Target, an AbrB/MazE/SpoVT family DNA-binding domain-containing protein from Metabacillus idriensis: MLRFIKEVKLRKNGQILIPSEVRNEFNLKIGNIVKILSEDNSIILTKDKDLKLENESVISQRGSVSIPIEIRKIKKLSENMIFQMGVDKDRKRIYLVPKL

Starting antibody Fv, numbered sequentially along each chain: VH: QVQLQQPGADLVRPGVSVKLSCKASGYTFTDYYMNWVKQRPGQGLEWIGMIDPYSGKTRLSQKFKDKATLTVDKSSSTAYMQLSSPTSEDSAVYYCARENSYIGGMDYWGQGTLVTVSA VL: DIVLTQSPASLTVSLGQRATISCRASKSVKYLFLDFMEWYQQKPGQPPKLLIYRAIELASGIPARFSGSGSRTDFTLTINPVEADDVATYYCQQDKDFIATFGGGTKLEIK

Backbone model:
């Protein structure tokens, strides 16, 4: 079940910081691979290994993930755009929904 | 405008299951959780449970897990709550209430259905 | 389940005064950054109406004389100044783990 918890900013270079509290909740560690999905109005971050998707990002030393440039073009994302970050613990997914 | 339509009353015989309806309009039905809340005359609010209309996944209060069943019909934007084996303890007003995942809490409520379980 | 204890059970105030209603949770209702505590107003014959969400945020269309405060286990709804339209029963509610519970309610009356 989805619950929105924080606003996060798209940084230059297409990066989003995953707050440490969220990383701990989802057992996401520096250097882990995160799969990135594009659905309707949202970008989804997940560790689900059963997904055979091409879009992946490695969690940086500062806890950031890069949003693939293809997704940024399709969704017309720009630097400093604000996302509402949501979490779904049951599905083990993090949602990013643009705040326009 | 957001509306949750509930029948005003339902007269129910003991032991005969009843299915209460809540028809949603004015918003995308599958984007918001639906809650059900009981209130006996002159008493406080009791949470029964919630359903995610997108997935059909439910969460139920421990007290109601064997009493209430929550379902949805996406095509009609209607949420349902079935009460099994009603007794006089089930006579109450039953509300449906939409939950907004962006803010939390139940931001729109139906007018409630008064269920009376006849003796 | 997280038990919510409201106090007082009933409250009588004069117009223009401050009303303060307490809600205490048996466990913390904080998840990540937020306290998952809501306040509702219910007038006789009507459904409840959302006043405050996430402990402190004013719901759409609610006058600024309503405010929420507190964190983790101890929460307060404040009405200042109290107006005649505020005669109602007030409920706190939490849903930290998507299992919600309500407080017992507080009746507010005007003398």
């Amino acid at each position: 079940m989805l619950r929105f918890i924080k606003e996060v900013k798209l940084r230059k270079n297409g990066q989003i910081l995953i707050p440490s509290e969220v990383r701990n909740e989802f057992n996401l560690k520096i250097g882990n691979i995160v799969k990135i999905l594009s659905e309707d109005n949202s970008i989804i971050l997940t560790k689900d290994k059963d997904l055979k998707l091409e879009n992946e990002s490695v969690i940086s030393q500062r806890g950031s993930v890069s949003i693939p440039i293809e997704i940024r073009k399709i969704k017309k994302l720009s630097e400093n755009m604000i996302f509402q970050m949501g979490v779904d613990k049951d599905r083990k997914r993090i949602y990013l929904v643009p705040k326009l | 405008q957001v509306q949750l339509q509930q029948p005003g009353a339902d007269l129910v015989r003991p032991g005969v299951s009843v299915k209460l309806s809540c028809k949603a309009s004015g918003y995308t039905f599958t984007d918001y959780y639906m809650n059900w809340v009981k209130q006996r005359p002159g008493q406080g609010l009791e949470w029964i449970g919630m359903i995610d209309p997108y997935s059909g996944k439910t969460r139920l209060s421990q007290k109601f897990k064997d009493k209430a069943t929550l379902t949805v019909d996406k095509s009609s934007s209607t949420a349902y709550m079935q009460l099994s084996s009603p007794t006089s303890e089930d006579s109450a007003v039953y509300y449906c209430a939409r939950e907004n995942s962006y803010i939390g809490g139940m931001d729109y409520w139906g007018q409630g259905t008064l269920v009376t379980v006849s003796a | 389940d997280i038990v919510l204890t409201q106090s007082p059970a009933s409250l009588t105030v004069s117009l223009g005064q401050r009303a303060t209603i307490s809600c205490r949770a048996s466990k913390s209702v904080k998840y990540l950054f937020l306290d998952f505590m809501e306040w509702y107003q219910q007038k006789p014959g009507q459904p409840p109406k959302l006043l405050i969400y996430r402990a402190i945020e004013l719901a759409s269309g609610i006058p600024a004389r309503f405010s929420g405060s507190g964190s983790r286990t101890d929460f307060t709804l404040t009405i200042n100044p109290v107006e005649a339209d505020d005669v109602a029963t007030y409920y706190c509610q939490q849903d930290k783990d998507f299992i919600a519970t309500f407080g017992g309610g507080t009746k507010l009356e005007i003398k």

The site comprised the target's N-terminal residues M1 to K6, P19 and the helical residues E21, V22 and E25, and a strand-and-loop patch including Q84 to V87, K89, D90, Y95 and V97. All structures and effects described here were computed, not measured. Each candidate was built from and compared with the template, the best design up to that point.

The first candidate combined heavy-chain S101D with light-chain L34F. S101, in CDR-H3, had made a backbone-to-backbone hydrogen bond with target F4, and L34, in CDR-L1, had rested against target I5. Predicted binding was far weaker than the template's. The complex could not be modelled reliably, so neither the added charge nor the added bulk could be singled out.

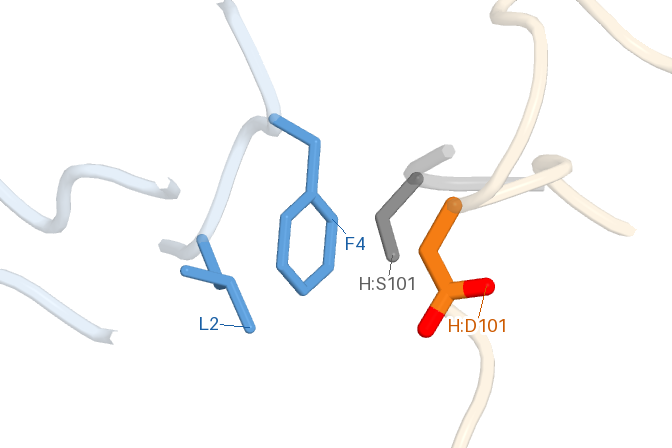
Heavy-chain S101D, laid onto the template's pose near target L2 and F4, with the old side chain gray, the new one orange and the target blue. Each close-up shows one of several predicted models, with close polar atoms joined by dashes; the text goes by what most predictions agree on, which may be fewer bonds.

Heavy-chain S101P and light-chain L34N changed the same residues beside target F4 and I5. As a result, predicted affinity increased, and this candidate became the template. P101 kept the backbone bond, N34 only grazed target F4 and I5, and heavy-chain K57 reached target M1. Proline may have steadied the loop, or asparagine may have suited the nearby target backbone, but the pair left the cause open.

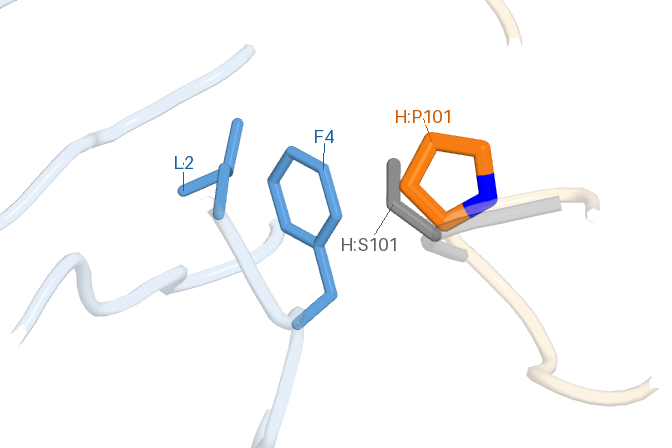
Heavy-chain S101P beside target L2 and F4.

Heavy-chain Y102I replaced a ring lying against target F4 and Q84, while light-chain D95Q replaced an acid that formed a salt bridge with target R3. Weaker binding was computed for the pair. I102 touched target L2, Q84 and V97 but left F4, and Q95 kept the backbone hydrogen bond to R3 without the salt bridge. Losing either the ring or the charge pairing could have accounted for the drop.

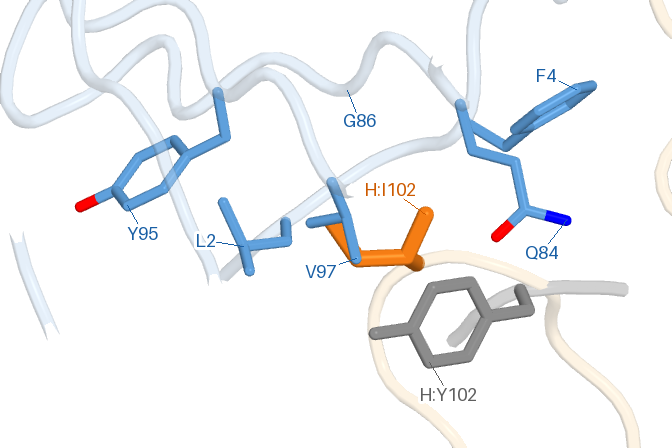
Heavy-chain Y102I among target L2, F4, Q84, Y95 and V97.

Light-chain Y31R altered a tyrosine that hydrogen-bonded to target E25 and leaned against E25 and V87. Following this mutation, the modelled complex showed impaired binding. R31 formed a salt bridge with E25 but gave up the packing, suggesting that an opposite charge was a poor trade for a ring with a hydroxyl.

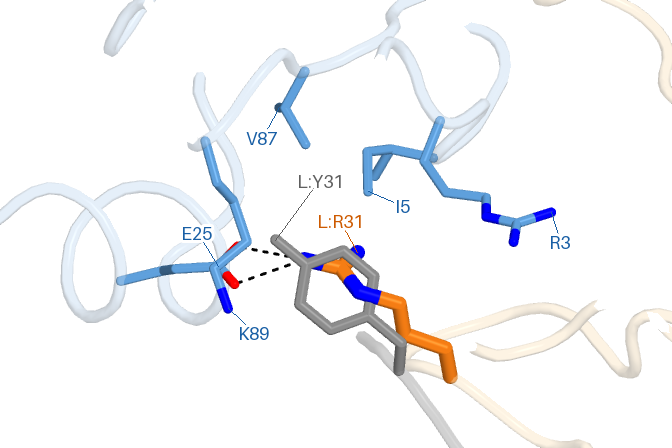
Light-chain Y31R near target R3, E25, V87 and K89.

Light-chain Y31L and F33L replaced that same tyrosine and a phenylalanine nestled among target I5, K6, P19, E21 and V22. The sequence containing both was predicted to bind far more loosely. No dependable pose emerged. Leucine is hydrophobic too, but it may have lacked the reach and flat face needed at one or both positions.

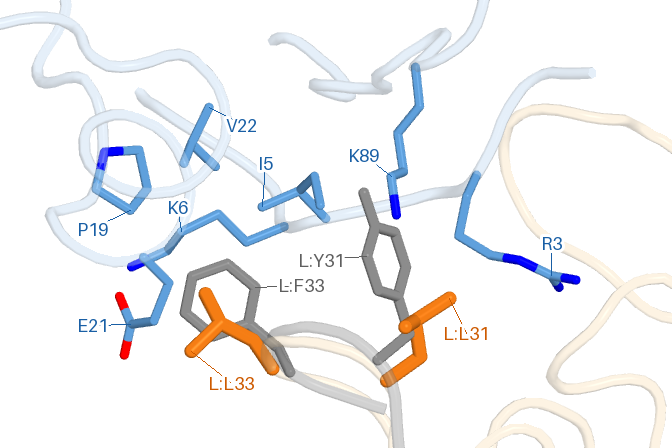
Light-chain Y31L and F33L near target R3, I5, P19, E21 and V22.

Heavy-chain P101S restored serine at the backbone bond to target F4, and heavy-chain M106F changed a residue with no lasting target contact. The predicted binding was about the same, and the template stayed. S101 kept the bond, F106 stayed clear of the target, and heavy-chain D52 lost touch with target M1. Unless F106 masked a loss, proline mattered little, which pointed tentatively to light-chain N34 as the source of the earlier gain.

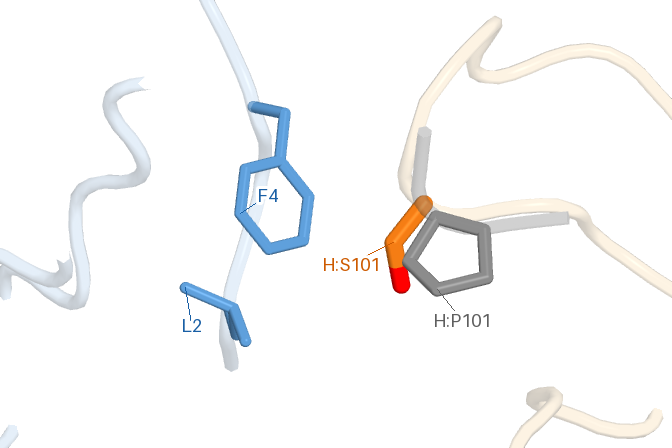
Heavy-chain P101S beside target L2 and F4.

In CDR-L3, light-chain K96Y changed a residue whose backbone hydrogen-bonded to target R3, and F98N removed a ring lying against target M1 and R3. With these mutations, predicted affinity decreased. Y96 preserved the backbone bond, whereas N98 touched only M1. The lost cover over R3 was a plausible cause, although K96Y may have contributed.

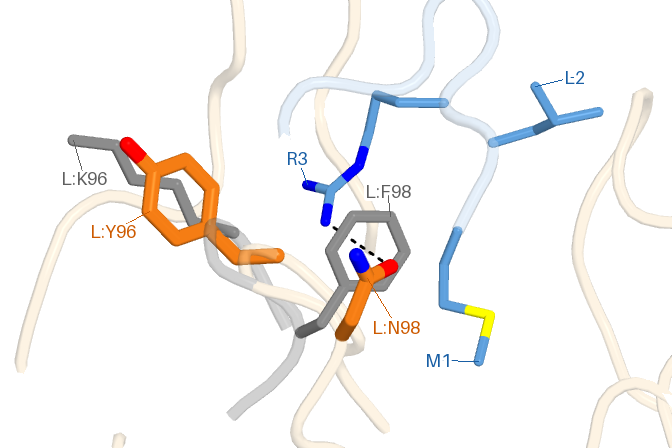
Light-chain K96Y and F98N near target M1, L2 and R3.

Heavy-chain R59Y replaced a CDR-H2 arginine that touched target M1 and paired with target D90, and heavy-chain Y102S removed the ring beside target F4 and Q84. The computed result was weaker binding. Y59 still met M1 but could not form the salt bridge, and S102 only brushed F4 and Q84. Either loss could have been responsible.

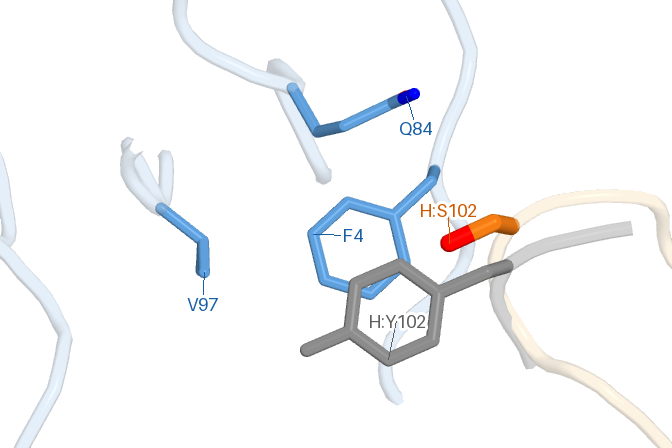
Heavy-chain Y102S near target F4, Q84 and V97.

Light-chain F36D and F98A removed two rings that flanked target R3, the second also touching target M1. After these mutations, the complex showed severely impaired predicted binding. The antibody could not be placed with any certainty. Aromatic faces pack well against arginine, and an acid at position 36 apparently could not make up for losing both.

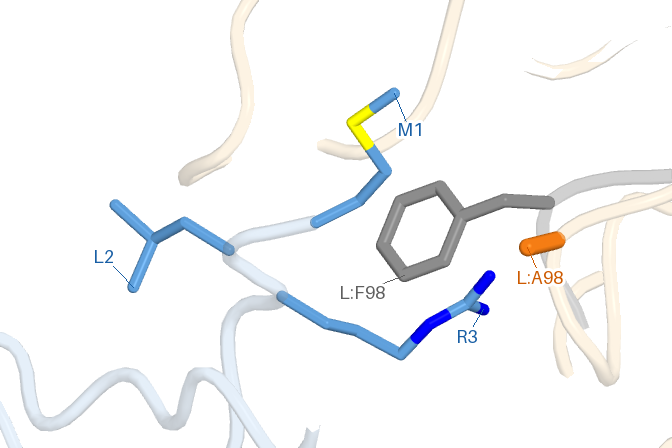
Light-chain F98A near target M1, L2 and R3.

Heavy-chain G104S added a small side chain at a CDR-H3 position with no persistent target contact. This sequence was predicted to bind about as tightly as the template, which was retained. S104 skimmed target R3, while heavy-chain K57 left target M1 and light-chain L32 left target I5. The position seemed to tolerate serine without benefiting from it.

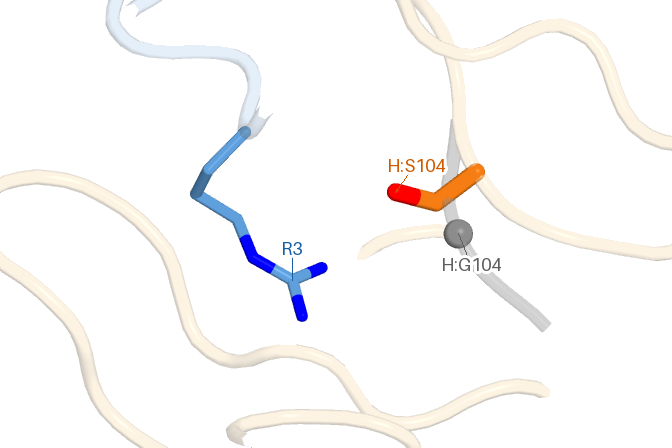
Heavy-chain G104S beside target R3.

Heavy-chain Y33M replaced a CDR-H1 tyrosine that lay against target M1 and hydrogen-bonded to the target L2 backbone. It came with light-chain L32K, at a leucine touching target I5 and E21. Predicted binding weakened relative to the template. M33 kept the M1 contact but lost the hydrogen bond. K32 gained a salt bridge with target E25 and a bond to the E21 backbone, but light-chain Y31 stopped packing against target E25 and V87. The new polar contacts apparently did not repay these losses.

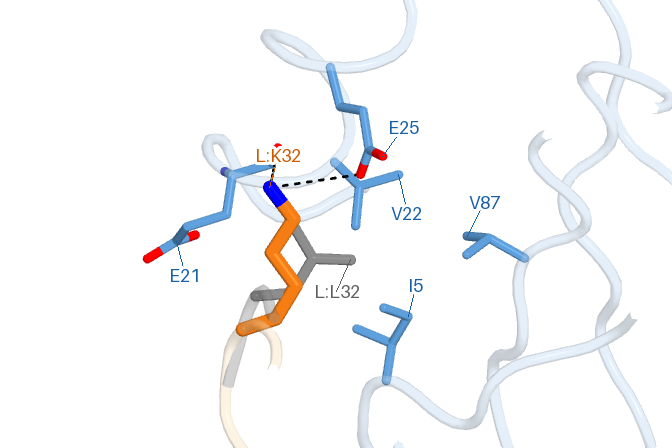
Light-chain L32K among target I5, E21, V22, E25 and V87.

Heavy-chain Y33I and Y102V exchanged the tyrosine at target M1 and L2, and the one at target F4 and Q84, for branched side chains. Expected affinity fell as a result. I33 made no stable contact, and V102 touched L2 and bonded to F4 through the backbone but no longer reached Q84. One or both replacements were probably too short to cover the same surface.

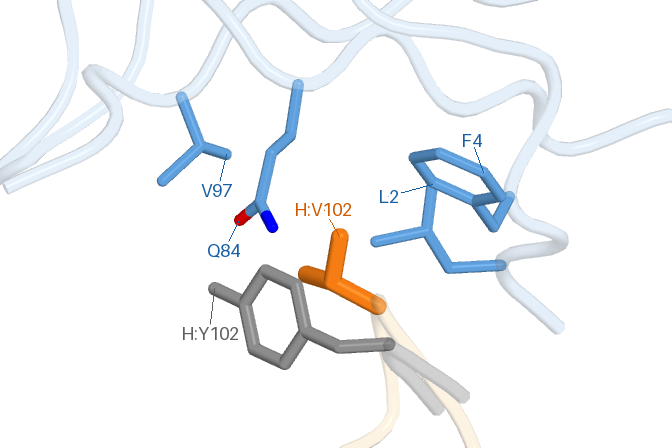
Heavy-chain Y102V near target L2, F4, Q84 and V97.

Heavy-chain Y33L and Y102W replaced the same tyrosines, at target M1 and L2 and at target F4 and Q84. Tighter binding was computed, and this candidate became the template. L33 had no sustained contact, but W102 spread across target L2, F4, Q84, M85, G86, Y95 and V97. The larger indole ring likely filled a surface that tyrosine had only partly covered, outweighing any loss at position 33.

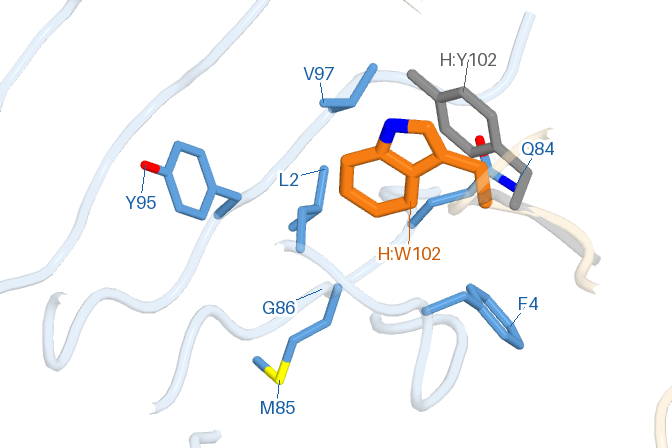
Heavy-chain Y102W among target L2, F4, Q84, M85, G86, Y95 and V97.

Heavy-chain P101I changed the residue bonded to the target F4 backbone, and light-chain N34L changed an asparagine that by then hydrogen-bonded to the target I5 backbone. Following these mutations, modelled binding was greatly impaired. I101 kept its bond and touched target L2, while L34 lay against F4 and I5 without a hydrogen bond. Heavy-chain W102 also lost target M85 and Y95. The missing bond, a tryptophan displaced by its bulkier neighbor, or both may have been responsible.

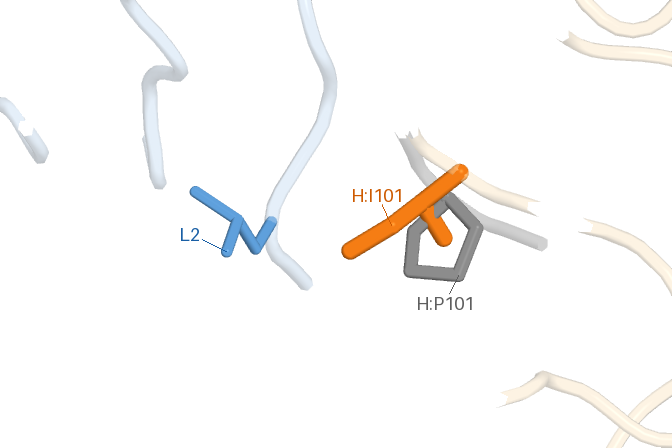
Heavy-chain P101I beside target L2.

Heavy-chain L33Y put tyrosine back where leucine had made no lasting target contact. The resulting sequence was predicted to bind more tightly and became the template. Y33 recovered the target M1 contact and the hydrogen bond to the L2 backbone, while light-chain Y31 reached target R3 and light-chain F33 reached target V22. This single mutation showed tyrosine was preferred over leucine, probably for its ring and hydroxyl together. It also left Y102W as the only difference from the second candidate, confirming the tryptophan's predicted benefit.

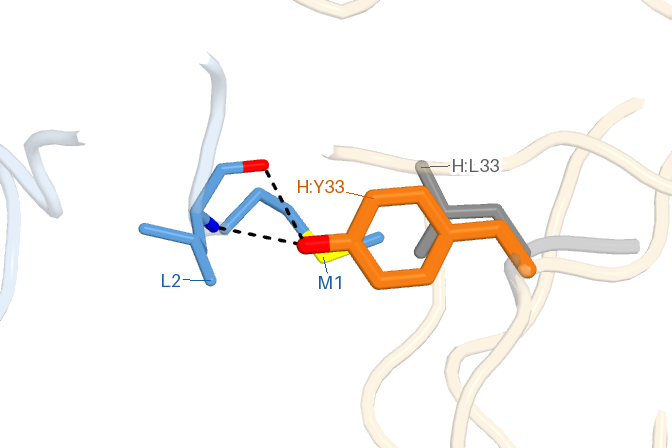
Heavy-chain L33Y beside target M1 and L2.

That candidate was the best overall. It carried heavy-chain S101P and Y102W and light-chain L34N, with a confidently modelled interface and far better predicted binding than the start.

Final design: VH: QVQLQQPGADLVRPGVSVKLSCKASGYTFTDYYMNWVKQRPGQGLEWIGMIDPYSGKTRLSQKFKDKATLTVDKSSSTAYMQLSSPTSEDSAVYYCARENPWIGGMDYWGQGTLVTVSA VL: DIVLTQSPASLTVSLGQRATISCRASKSVKYLFNDFMEWYQQKPGQPPKLLIYRAIELASGIPARFSGSGSRTDFTLTINPVEADDVATYYCQQDKDFIATFGGGTKLEIK

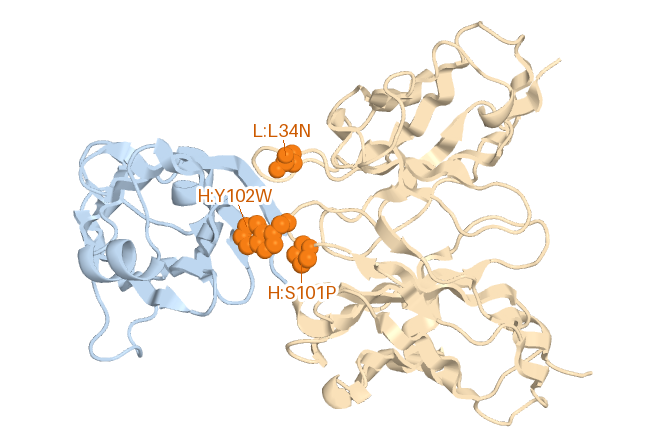
The final complex, with the target pale blue, the binder pale orange and side chains that differ from the start as orange spheres.

The predictions favored aromatic side chains around the target's N-terminal segment, backed by hydrogen bonds to its backbone. The clearest preferences were heavy-chain tryptophan at 102 over target F4 and the neighboring strands, heavy-chain tyrosine at 33 against target M1 and L2, and light-chain tyrosine at 31 beside target E25 and V87.

Paired mutations gave less direct support for keeping light-chain F33 among target I5, P19 and V22, light-chain F36 and F98 around target R3, and the salt bridges from light-chain D95 to target R3 and heavy-chain R59 to target D90. They also favored polar asparagine at light-chain 34 and compact proline or serine at heavy-chain 101. The changes to avoid were shrinking the interface rings, placing larger side chains at those last two positions together, and trading packing for a salt bridge with target E25.